# Design Review: A Nanobody Against an Hpt Domain-Containing Protein from Desulfobacterales

The target is an Hpt domain-containing protein from Desulfobacterales, and the binder is a nanobody.

Target sequence: MNFKEMGANLGLDEDEFRELVELFIMSVGAEIKKLQQGLTVADAEQVMQCAHAIKGAAGNLGIMDVSDSANTIENQATNKDLTHVAQVVETLKEQFAVVQASVSS

Starting nanobody sequence: QVQLVESGGGLVQAGGSLRLSCGASGTDIEINDMGWYRQASGKQRELVASITFFDITNYADSVKGRFTISRDNAKNTVYLQMNSLKPEDTAVYYCKAESVLRRRGVDYWGQGTQVTVSS

In silico complex, binder last:
């Protein structure tokens, strides 16, 4: 991830954008856990709501792979079709882990 | 210079609806936590609704199911849709912008808009 370029798109310097990414990690990490809980009990509304929040948060920062995966999950949950959601959740978790690693380095 | 300007207040009968707007200048609301607060005469200012930078919403128990906070980043505006209004909702309503960034960590308040709900 290019924090300097991404931050500039929001009018922020690199350190300020890095601070937003740290907040993103905390907030989206919690939403992913709630999403997985909803999936475990087949609560499509909970899956949809958590995916919606993740999509919006990622989109606001320009983290588009996470946003696109969350959008896919939201659409599946809105249609009450949870059969393929677990696969997309694993992709989302891998993409999220890349973001977590980018802040640590 | 950050400025927040509320509008949409007024007099309404109980059971009615109002939509408050908070237009922002000098900052982008998309990088702020935004909130609506209210202060009834003789009472402390209380949180009514908030929306985080990440679009996570919170509501006071007294307004859950009746009020909806939203934002339009393109218009740099935050809204409060107030339905099923009650006389106890009578107050001055204030918009607040709260930066999520330490270096920009000054809270801003609007001047308020009066909402009066008659029985």
């Amino acid at each position: 991830m290019n924090f300097k370029e991404m931050g500039a798109n929001l009018g922020l310097d690199e350190d300020e954008f890095r601070e937003l990414v740290e907040l993103f990690i905390m907030s989206v990490g919690a939403e992913i856990k709630k999403l997985q809980q909803g999936l475990t009990v087949a609560d499509a509304e909970q899956v949809m709501q958590c995916a919606h929040a993740i999509k919006g948060a990622a989109g606001n920062l320009g983290i588009m792979d996470v946003s696109d995966s969350a959008n896919t999950i939201e659409n599946q949950a809105t249609n009450k079709d949870l059969t393929h959601v677990a696969q997309v959740v694993e992709t989302l978790k891998e993409q999220f882990a890349v973001v977590q690693a980018s802040v640590s380095s | 210079q950050v400025q927040l300007v509320e509008s949409g207040g007024g007099l309404v009968q109980a059971g009615g609806s109002l939509r408050l707007s908070c237009g922002a200048s000098g900052t982008d609301i998309e990088i702020n936590d935004m909130g609506w607060y209210r202060q009834a005469s003789g009472k402390q200012r209380e949180l009514v609704a908030s929306i985080t930078f990440f679009d996570i919403t919170n509501y006071a128990d007294s307004v859950k199911g009746r009020f909806t906070i939203s934002r339009d980043n393109a218009k740099n505006t935050v809204y409060l849709q107030m339905n099923s209004l009650k006389p106890e909702d009578t107050a001055v309503y204030y918009c607040k912008a709260e930066s999520v960034l330490r270096r920009r960590g000054v809270d801003y308040w609007g001047q308020g808009t009066q909402v009066t709900v008659s029985s």

Every structure and outcome described here was computed rather than measured, so real binding may differ from what the models predicted.

## 1. L101Y

The first design replaced Leu101, in the binder's CDR3, with tyrosine. L101Y was expected to weaken binding, so the starting sequence stayed as the template. Leu101 had packed against the target's Leu12, Glu16, Glu19 and Leu20, a mostly greasy contact that also ran along two acidic side chains. The model could not place Tyr101 with any certainty, so no new contacts can be read from it. A likely reason is that the bulkier, partly polar tyrosine did not settle into a space that the compact leucine had filled.

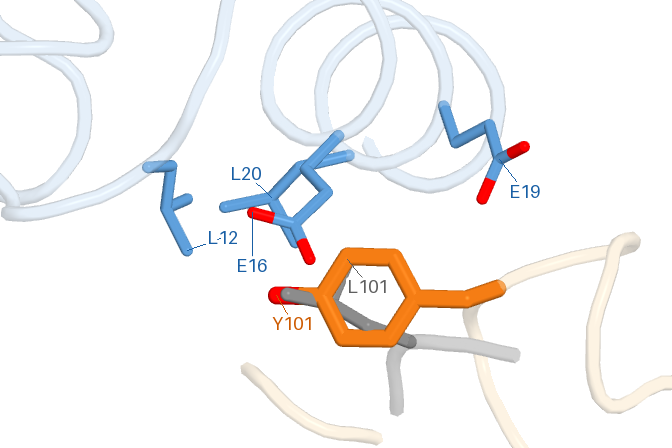
Close-up of L101Y, with the old side chain in gray, the new one in orange, and target residues Leu12, Glu16, Glu19 and Leu20 in blue. Throughout, dashed lines are the polar contacts of just the one model drawn; the text follows the consensus of the predictions, so the two can differ.

## 2. T52N

This design changed Thr52, in CDR2, to asparagine. The binder bearing T52N was predicted to engage the target more tightly than the template did, and the substitution was carried forward. Thr52 had made no lasting contact with the target, whereas Asn52 formed a hydrogen bond to the target's Ser27. Nearby, the binder's Ile56 began to pack against Ser27 and Glu31. In exchange, Phe54 lost its contact with Ser27, and Leu101 lost those with Leu12 and Glu19. The gain probably came from asparagine's longer, polar side chain, which suits a partner with a hydroxyl group.

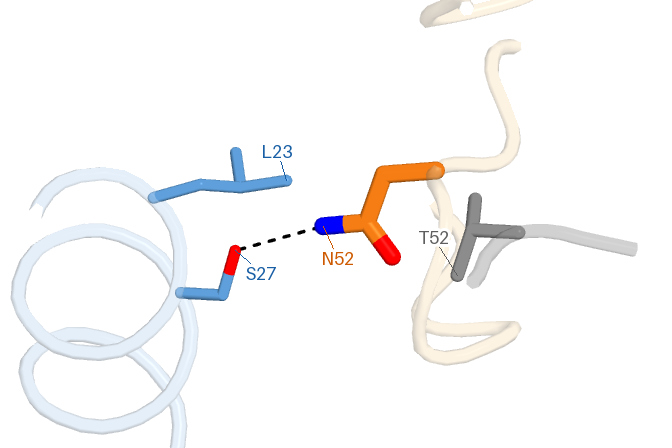
Close-up of T52N with target residues Leu23 and Ser27.

## 3. I31F

Here Ile31, in CDR1, became phenylalanine. The I31F variant was thought to leave this binder better able to bind the target, and Phe31 joined Asn52 in the template. Ile31 had no steady contact with the target, while Phe31 packed against the target's Leu12. The larger aromatic side chain likely offered more greasy surface to that leucine.

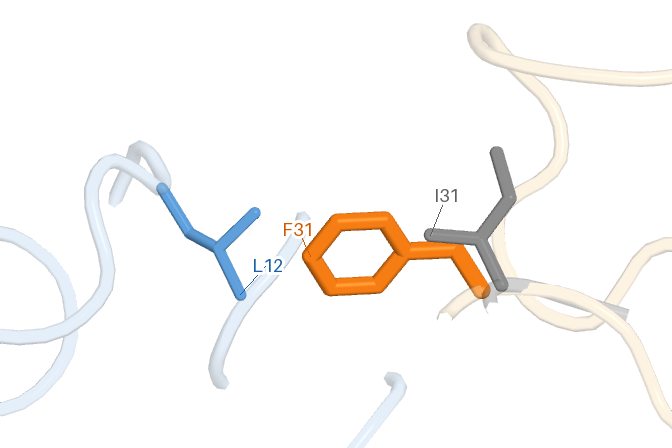
Close-up of I31F with target residue Leu12.

## 4. N52R

The next design returned to position 52 in CDR2 and put arginine in place of asparagine. The complex formed by the target and the binder bearing N52R was predicted to be far looser than with the template, which therefore kept Asn52. The hydrogen bond to the target's Ser27 vanished, and Arg52 found no stable partner of its own. Ile56 also lost its packing on Ser27 and Glu31. Other binder residues picked up contacts: Phe31 with Leu20, Phe53 with Leu61, and Phe54 with Ser27. These evidently did not make up for the loss. Arginine's length and charge may simply be a poor match for a place where a smaller, neutral amide had fitted.

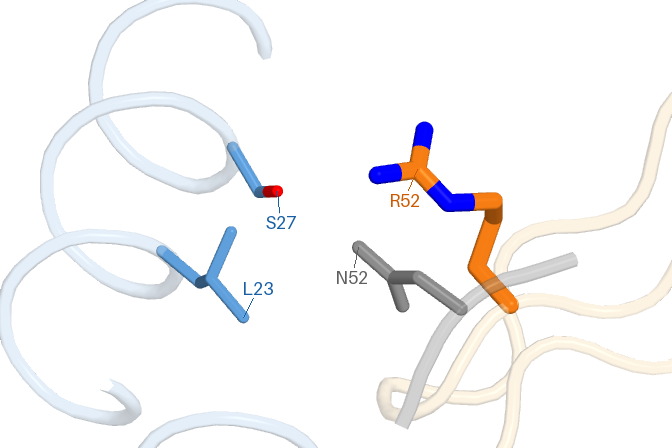
Close-up of N52R with target residues Leu23 and Ser27.

## 5. I56S

This substitution swapped Ile56, in CDR2, for serine. In silico, the I56S variant's affinity declined sharply relative to the template, and isoleucine was kept. Ile56 had packed against the target's Ser27 and Glu31, but Ser56 made no steady contact. Asn52 lost its hydrogen bond to Ser27 as well, although Phe53 gained packing on Leu61 and Phe54 on Ser27. Serine is small and polar, so it probably could not replace the surface that isoleucine had buried.

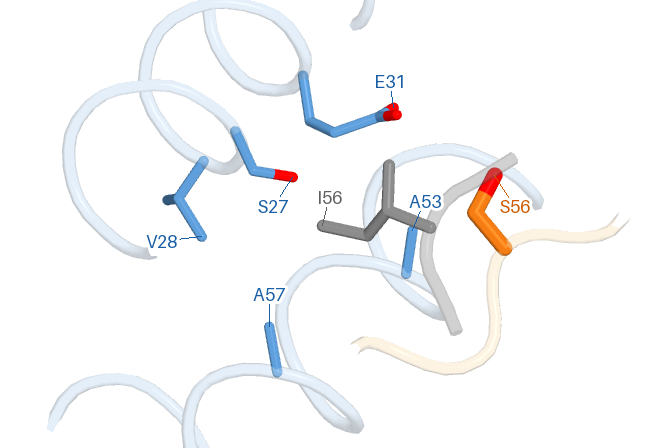
Close-up of I56S with target residues Ser27, Val28, Glu31, Ala53 and Ala57.

## 6. N58D

Asn58, near the end of CDR2, was changed to aspartate. With N58D, the predicted hold of the binder on the target was about the same, and the template was left as it was. Asn58 had only grazed the target's Lys34, and Asp58 made no lasting contact at all. An acid near a lysine might be hoped to form a salt bridge, but none appeared in the model. With so little contact to lose, a neutral result is unsurprising.

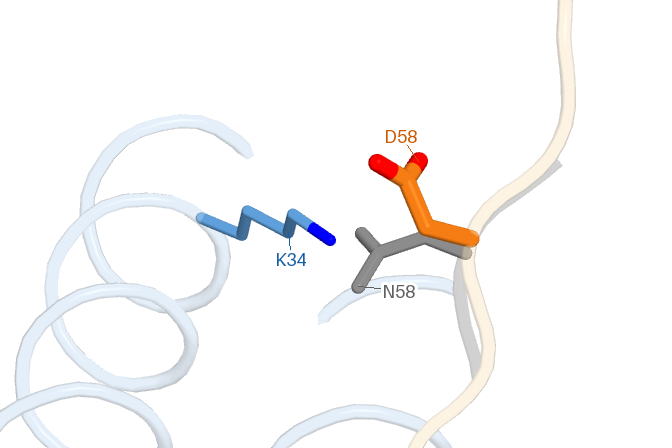
Close-up of N58D with target residue Lys34.

## 7. I56G

Position 56 in CDR2 was tried again, this time with glycine in place of isoleucine. I56G was expected to weaken binding, and the template kept Ile56. Without a side chain, Gly56 lost the packing on the target's Ser27 and Glu31, and Asn52 again lost its hydrogen bond to Ser27. Phe31 gained contact with Leu20, Phe53 with Leu61, and Phe54 with Ser27. As with serine, the missing greasy bulk is the likely cause. The contacts do not explain why glycine was predicted to do less harm than serine.

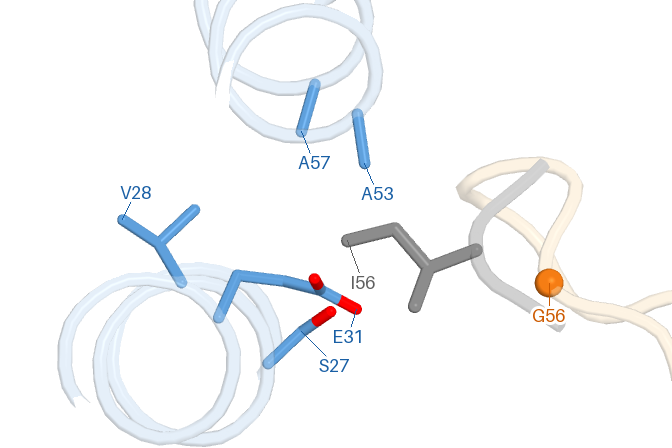
Close-up of I56G with target residues Ser27, Val28, Glu31, Ala53 and Ala57.

## 8. N52D

This design exchanged Asn52, in CDR2, for aspartate, which is nearly the same size but negatively charged. The binder bearing N52D was predicted to engage the target less tightly than the template did, so asparagine remained. The hydrogen bond to the target's Ser27 was reduced to a glancing touch, and Ile56 lost its packing on that same serine. Phe53 gained contact with Leu61, and Phe54 with Ser27. Taken with the arginine result, this suggests that a neutral amide suits the position better than a charge of either sign.

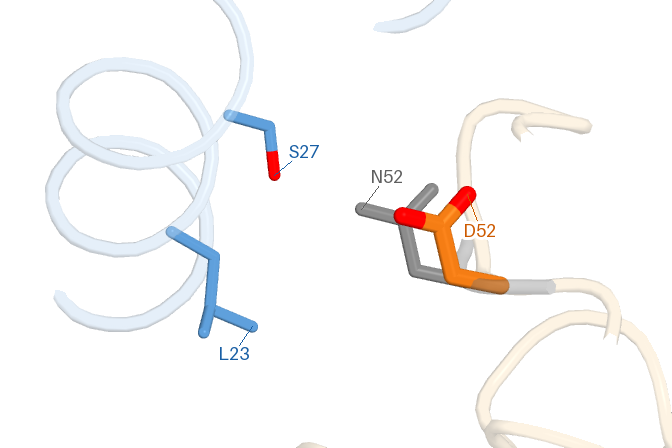
Close-up of N52D with target residues Leu23 and Ser27.

## 9. F54M

Phe54, in CDR2, was replaced by methionine. The F54M variant was thought to leave this binder far less able to bind the target, and the template retained phenylalanine. Phe54 had packed against four target residues: Leu23, Phe24, Ala57 and Leu61. Met54 kept Phe24 and Ala57 and added Ser27, but lost both leucines. New packing by Phe31 on Leu20 and by Phe53 on Leu23 did not rescue the design. Methionine is greasy but flexible and not aromatic, so it was probably a weaker filler for this spot.

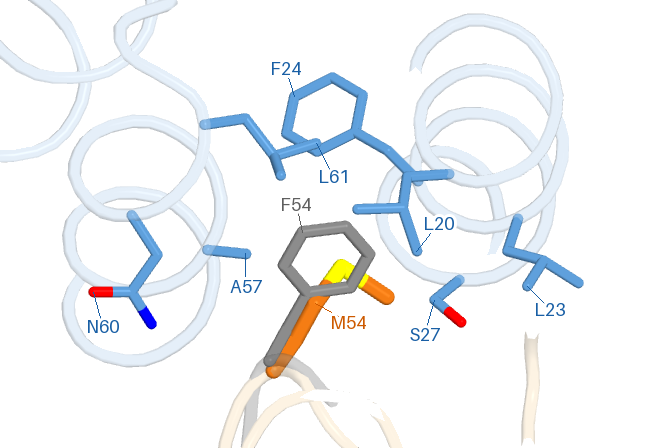
Close-up of F54M with target residues Leu20, Leu23, Phe24, Ser27, Ala57, Asn60 and Leu61.

## 10. F54Y

The same CDR2 phenylalanine was next changed to tyrosine, which keeps the ring and adds a hydroxyl. The complex formed by the target and the binder bearing F54Y was predicted to be looser than with the template, and Phe54 stayed. Tyr54 kept the packing on the target's Leu23, Phe24, Ala57 and Leu61, and its side chain gained a hydrogen bond to the backbone of Leu20. The contacts alone therefore do not account for the decline. One possibility is that placing a polar hydroxyl in such greasy surroundings cost more than the new bond returned.

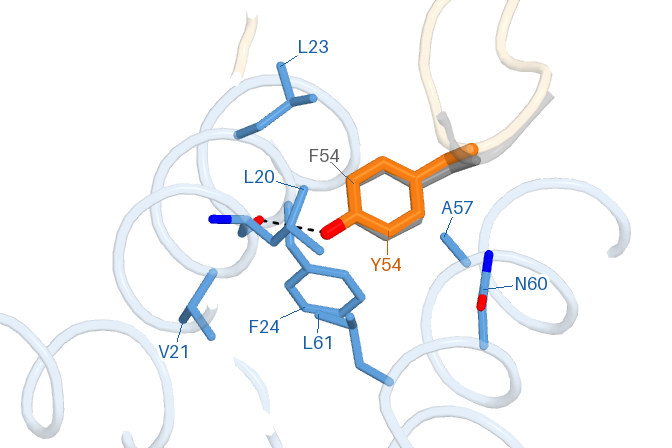
Close-up of F54Y with target residues Leu20, Val21, Leu23, Phe24, Ala57, Asn60 and Leu61.

## 11. N58E

Asn58, in CDR2, was changed to glutamate, a longer acid than the aspartate tried earlier. In silico, the N58E variant's affinity was roughly on par with the template's, and asparagine was kept. The slight touch on the target's Lys34 disappeared, and Glu58 formed no steady contact in its place. The extra length brought no modelled salt bridge, which fits a position that contributed little in this template.

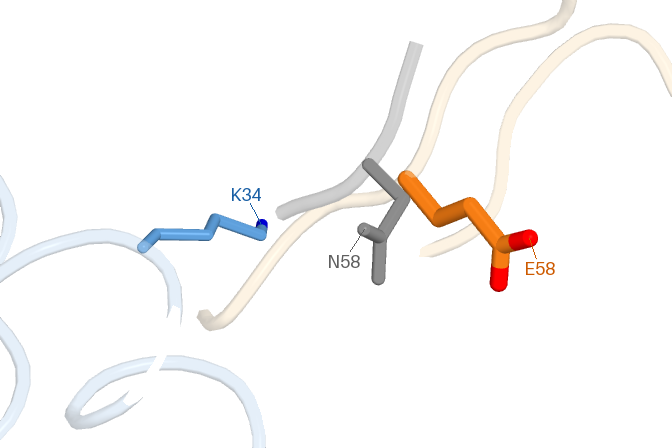
Close-up of N58E with target residue Lys34.

## 12. V100P

This design put proline in place of Val100, in CDR3. With V100P, the predicted hold of the binder on the target loosened, and valine was retained. Val100 had packed against the target's Leu23, whereas Pro100 packed against Leu20 instead. Two contacts elsewhere were lost: Phe31 with Leu12, and the salt bridge between the binder's Arg102 and the target's Glu19. Proline stiffens the backbone, which may have disturbed the neighboring part of the loop.

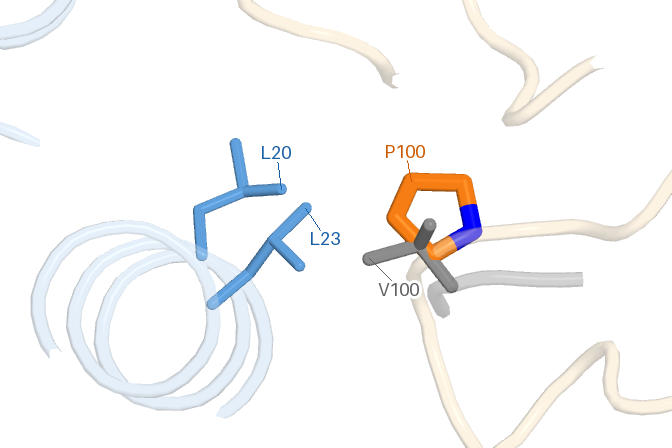
Close-up of V100P with target residues Leu20 and Leu23.

## 13. F54P

Position 54 in CDR2 was revisited with proline. F54P was expected to weaken binding greatly, and the template kept phenylalanine. Pro54 packed against the target's Ser27 and Ala57, and its backbone formed a hydrogen bond to Asn60, but the contacts with Leu23, Phe24 and Leu61 were gone. Asn52 and Ile56 both lost their contacts with Ser27. Phe31 gained packing on Leu10 and Leu20, and Phe53 on Leu23, without offsetting the damage. Proline is smaller than phenylalanine and lacks its aromatic surface, which probably left the site poorly filled.

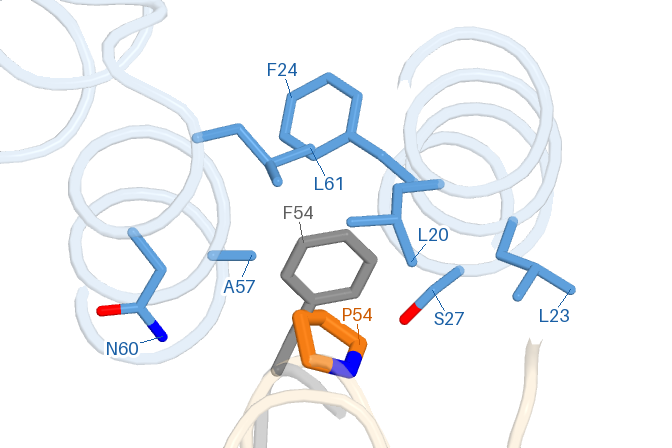
Close-up of F54P with target residues Leu20, Leu23, Phe24, Ser27, Ala57, Asn60 and Leu61.

## 14. F53Y

Phe53, the neighboring CDR2 residue, was changed to tyrosine. The binder bearing F53Y was predicted to engage the target more tightly than the template did, and Tyr53 was carried forward alongside Asn52 and Phe31. Phe53 had packed against the target's Leu20 alone. Tyr53 kept that contact, packed against Asn60 and formed a hydrogen bond to it. The added hydroxyl likely helped because a polar partner was within reach, while the ring still served the leucine.

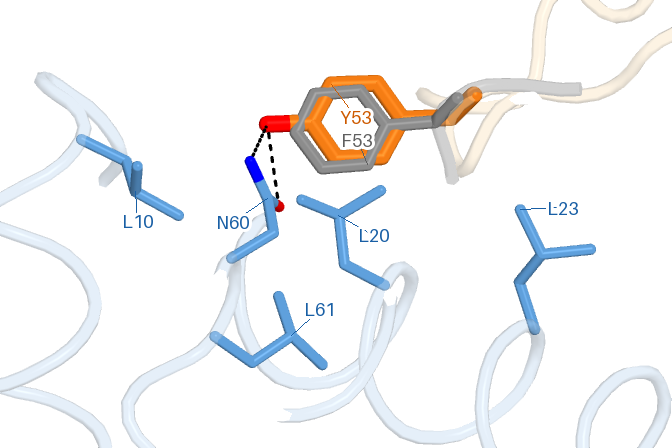
Close-up of F53Y with target residues Leu10, Leu20, Leu23, Asn60 and Leu61.

## 15. F54S

This design replaced Phe54, in CDR2, with serine. The F54S variant was thought to leave this binder much less able to bind the target, so Phe54 was kept. The phenylalanine's packing on the target's Leu23, Phe24, Ala57 and Leu61 had no clear successor, because the position of Ser54 could not be predicted reliably. A small, polar side chain is probably a poor substitute for a large aromatic one among these mostly greasy residues.

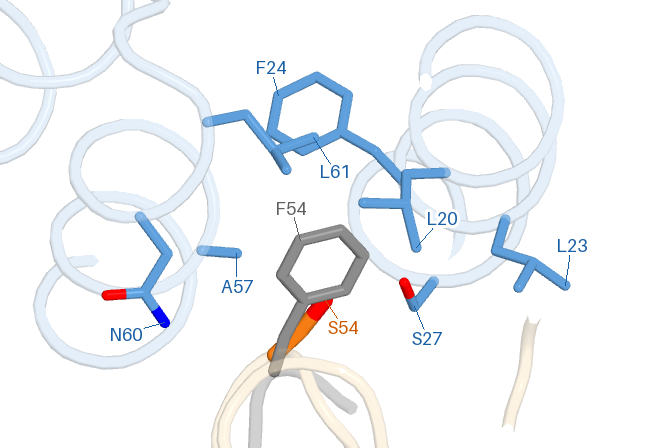
Close-up of F54S with target residues Leu20, Leu23, Phe24, Ser27, Ala57, Asn60 and Leu61.

## 16. F54H

Histidine was then tried at position 54 in CDR2. The complex formed by the target and the binder bearing F54H was predicted to be far looser than with the template, which again kept Phe54. His54 has an aromatic ring, yet the model gave it no dependable placement against the target's Leu23, Phe24, Ala57 and Leu61. The likely difficulty is that histidine's ring is smaller and much more polar than phenylalanine's.

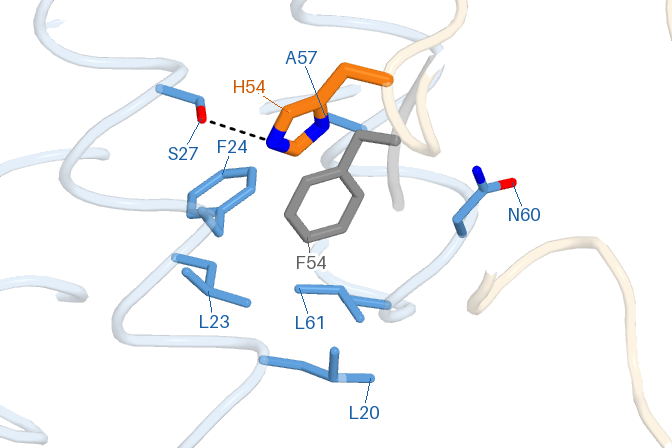
Close-up of F54H with target residues Leu20, Leu23, Phe24, Ser27, Ala57, Asn60 and Leu61.

## 17. F54L

Leucine was the next replacement for Phe54 in CDR2. In silico, the F54L variant's affinity fell far below the template's, and phenylalanine stayed. Leu54 still packed against the target's Phe24, Ala57 and Leu61, but lost Leu23. Next to it, Tyr53 gave up both its packing on Asn60 and its hydrogen bond to that residue. It packed on Leu23 instead, and its side chain bonded to the backbone of Leu20. Phe31 also gained contact with Leu20. Leucine is greasy but smaller and not aromatic, so greasiness alone does not seem to be enough here.

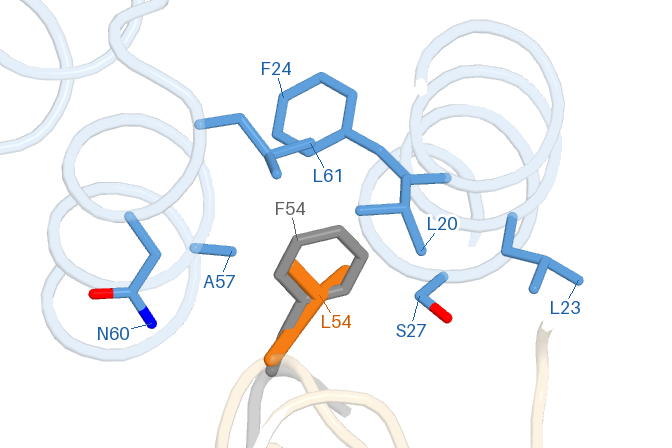
Close-up of F54L with target residues Leu20, Leu23, Phe24, Ser27, Ala57, Asn60 and Leu61.

## 18. S99R

The last design changed Ser99, in CDR3, to arginine. With S99R, the predicted hold of the binder on the target tightened, and Arg99 entered the template. Neither Ser99 nor Arg99 made a steady contact with the target, so the contacts do not explain the gain. The added positive charge might be mildly attracted to the target's acidic residues from a distance, but that is only a guess.

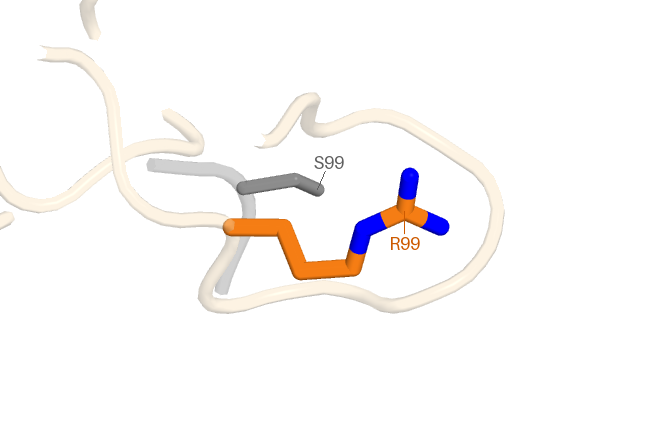
Close-up of S99R, where no target residue lies close enough to be drawn.

## The final design

The best design overall was the one reached with S99R. It carried T52N, I31F, F53Y and S99R, and was predicted to bind far better than the starting nanobody.

Final nanobody sequence: QVQLVESGGGLVQAGGSLRLSCGASGTDIEFNDMGWYRQASGKQRELVASINYFDITNYADSVKGRFTISRDNAKNTVYLQMNSLKPEDTAVYYCKAERVLRRRGVDYWGQGTQVTVSS

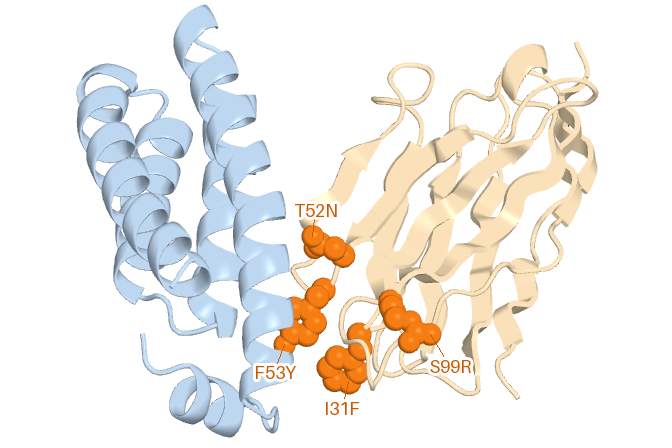
The whole final complex, with the target in pale blue, the binder in pale orange, and the side chains that differ from the start shown as orange spheres.

## What this target wants from a binder

The predictions favor a CDR2 that presents greasy and polar groups in a precise order. Position 54 was the most demanding. It calls for phenylalanine, set against the target's Leu23, Phe24, Ala57 and Leu61. Tyrosine was predicted to be worse there, and methionine, proline, serine, histidine and leucine far worse. Next to it, position 53 favored tyrosine, which can pack on Leu20 and also bond to Asn60. A hydroxyl was thus predicted to help at one position and hurt at its neighbor.

Position 52 favored asparagine, bonded to Ser27, and the charged replacements tried there are best avoided. Position 56 favored isoleucine over serine or glycine, since it packs on Ser27 and Glu31. Position 58 tolerated acids without benefit. In the final model, Asn58 does bond to Lys34, which is a reason to leave it alone.

In CDR3, the predictions favored keeping Leu101 rather than tyrosine, and Val100 rather than proline. Arg102 and Arg104 meet the acidic Glu19 and Glu16 in the final model. Neither was varied, so their importance is inferred from contacts alone. Arginine at position 99 was predicted to help for reasons that remain unclear. In CDR1, phenylalanine at position 31 was favored over isoleucine, although its packing on Leu12 is not among the steady contacts of the final model.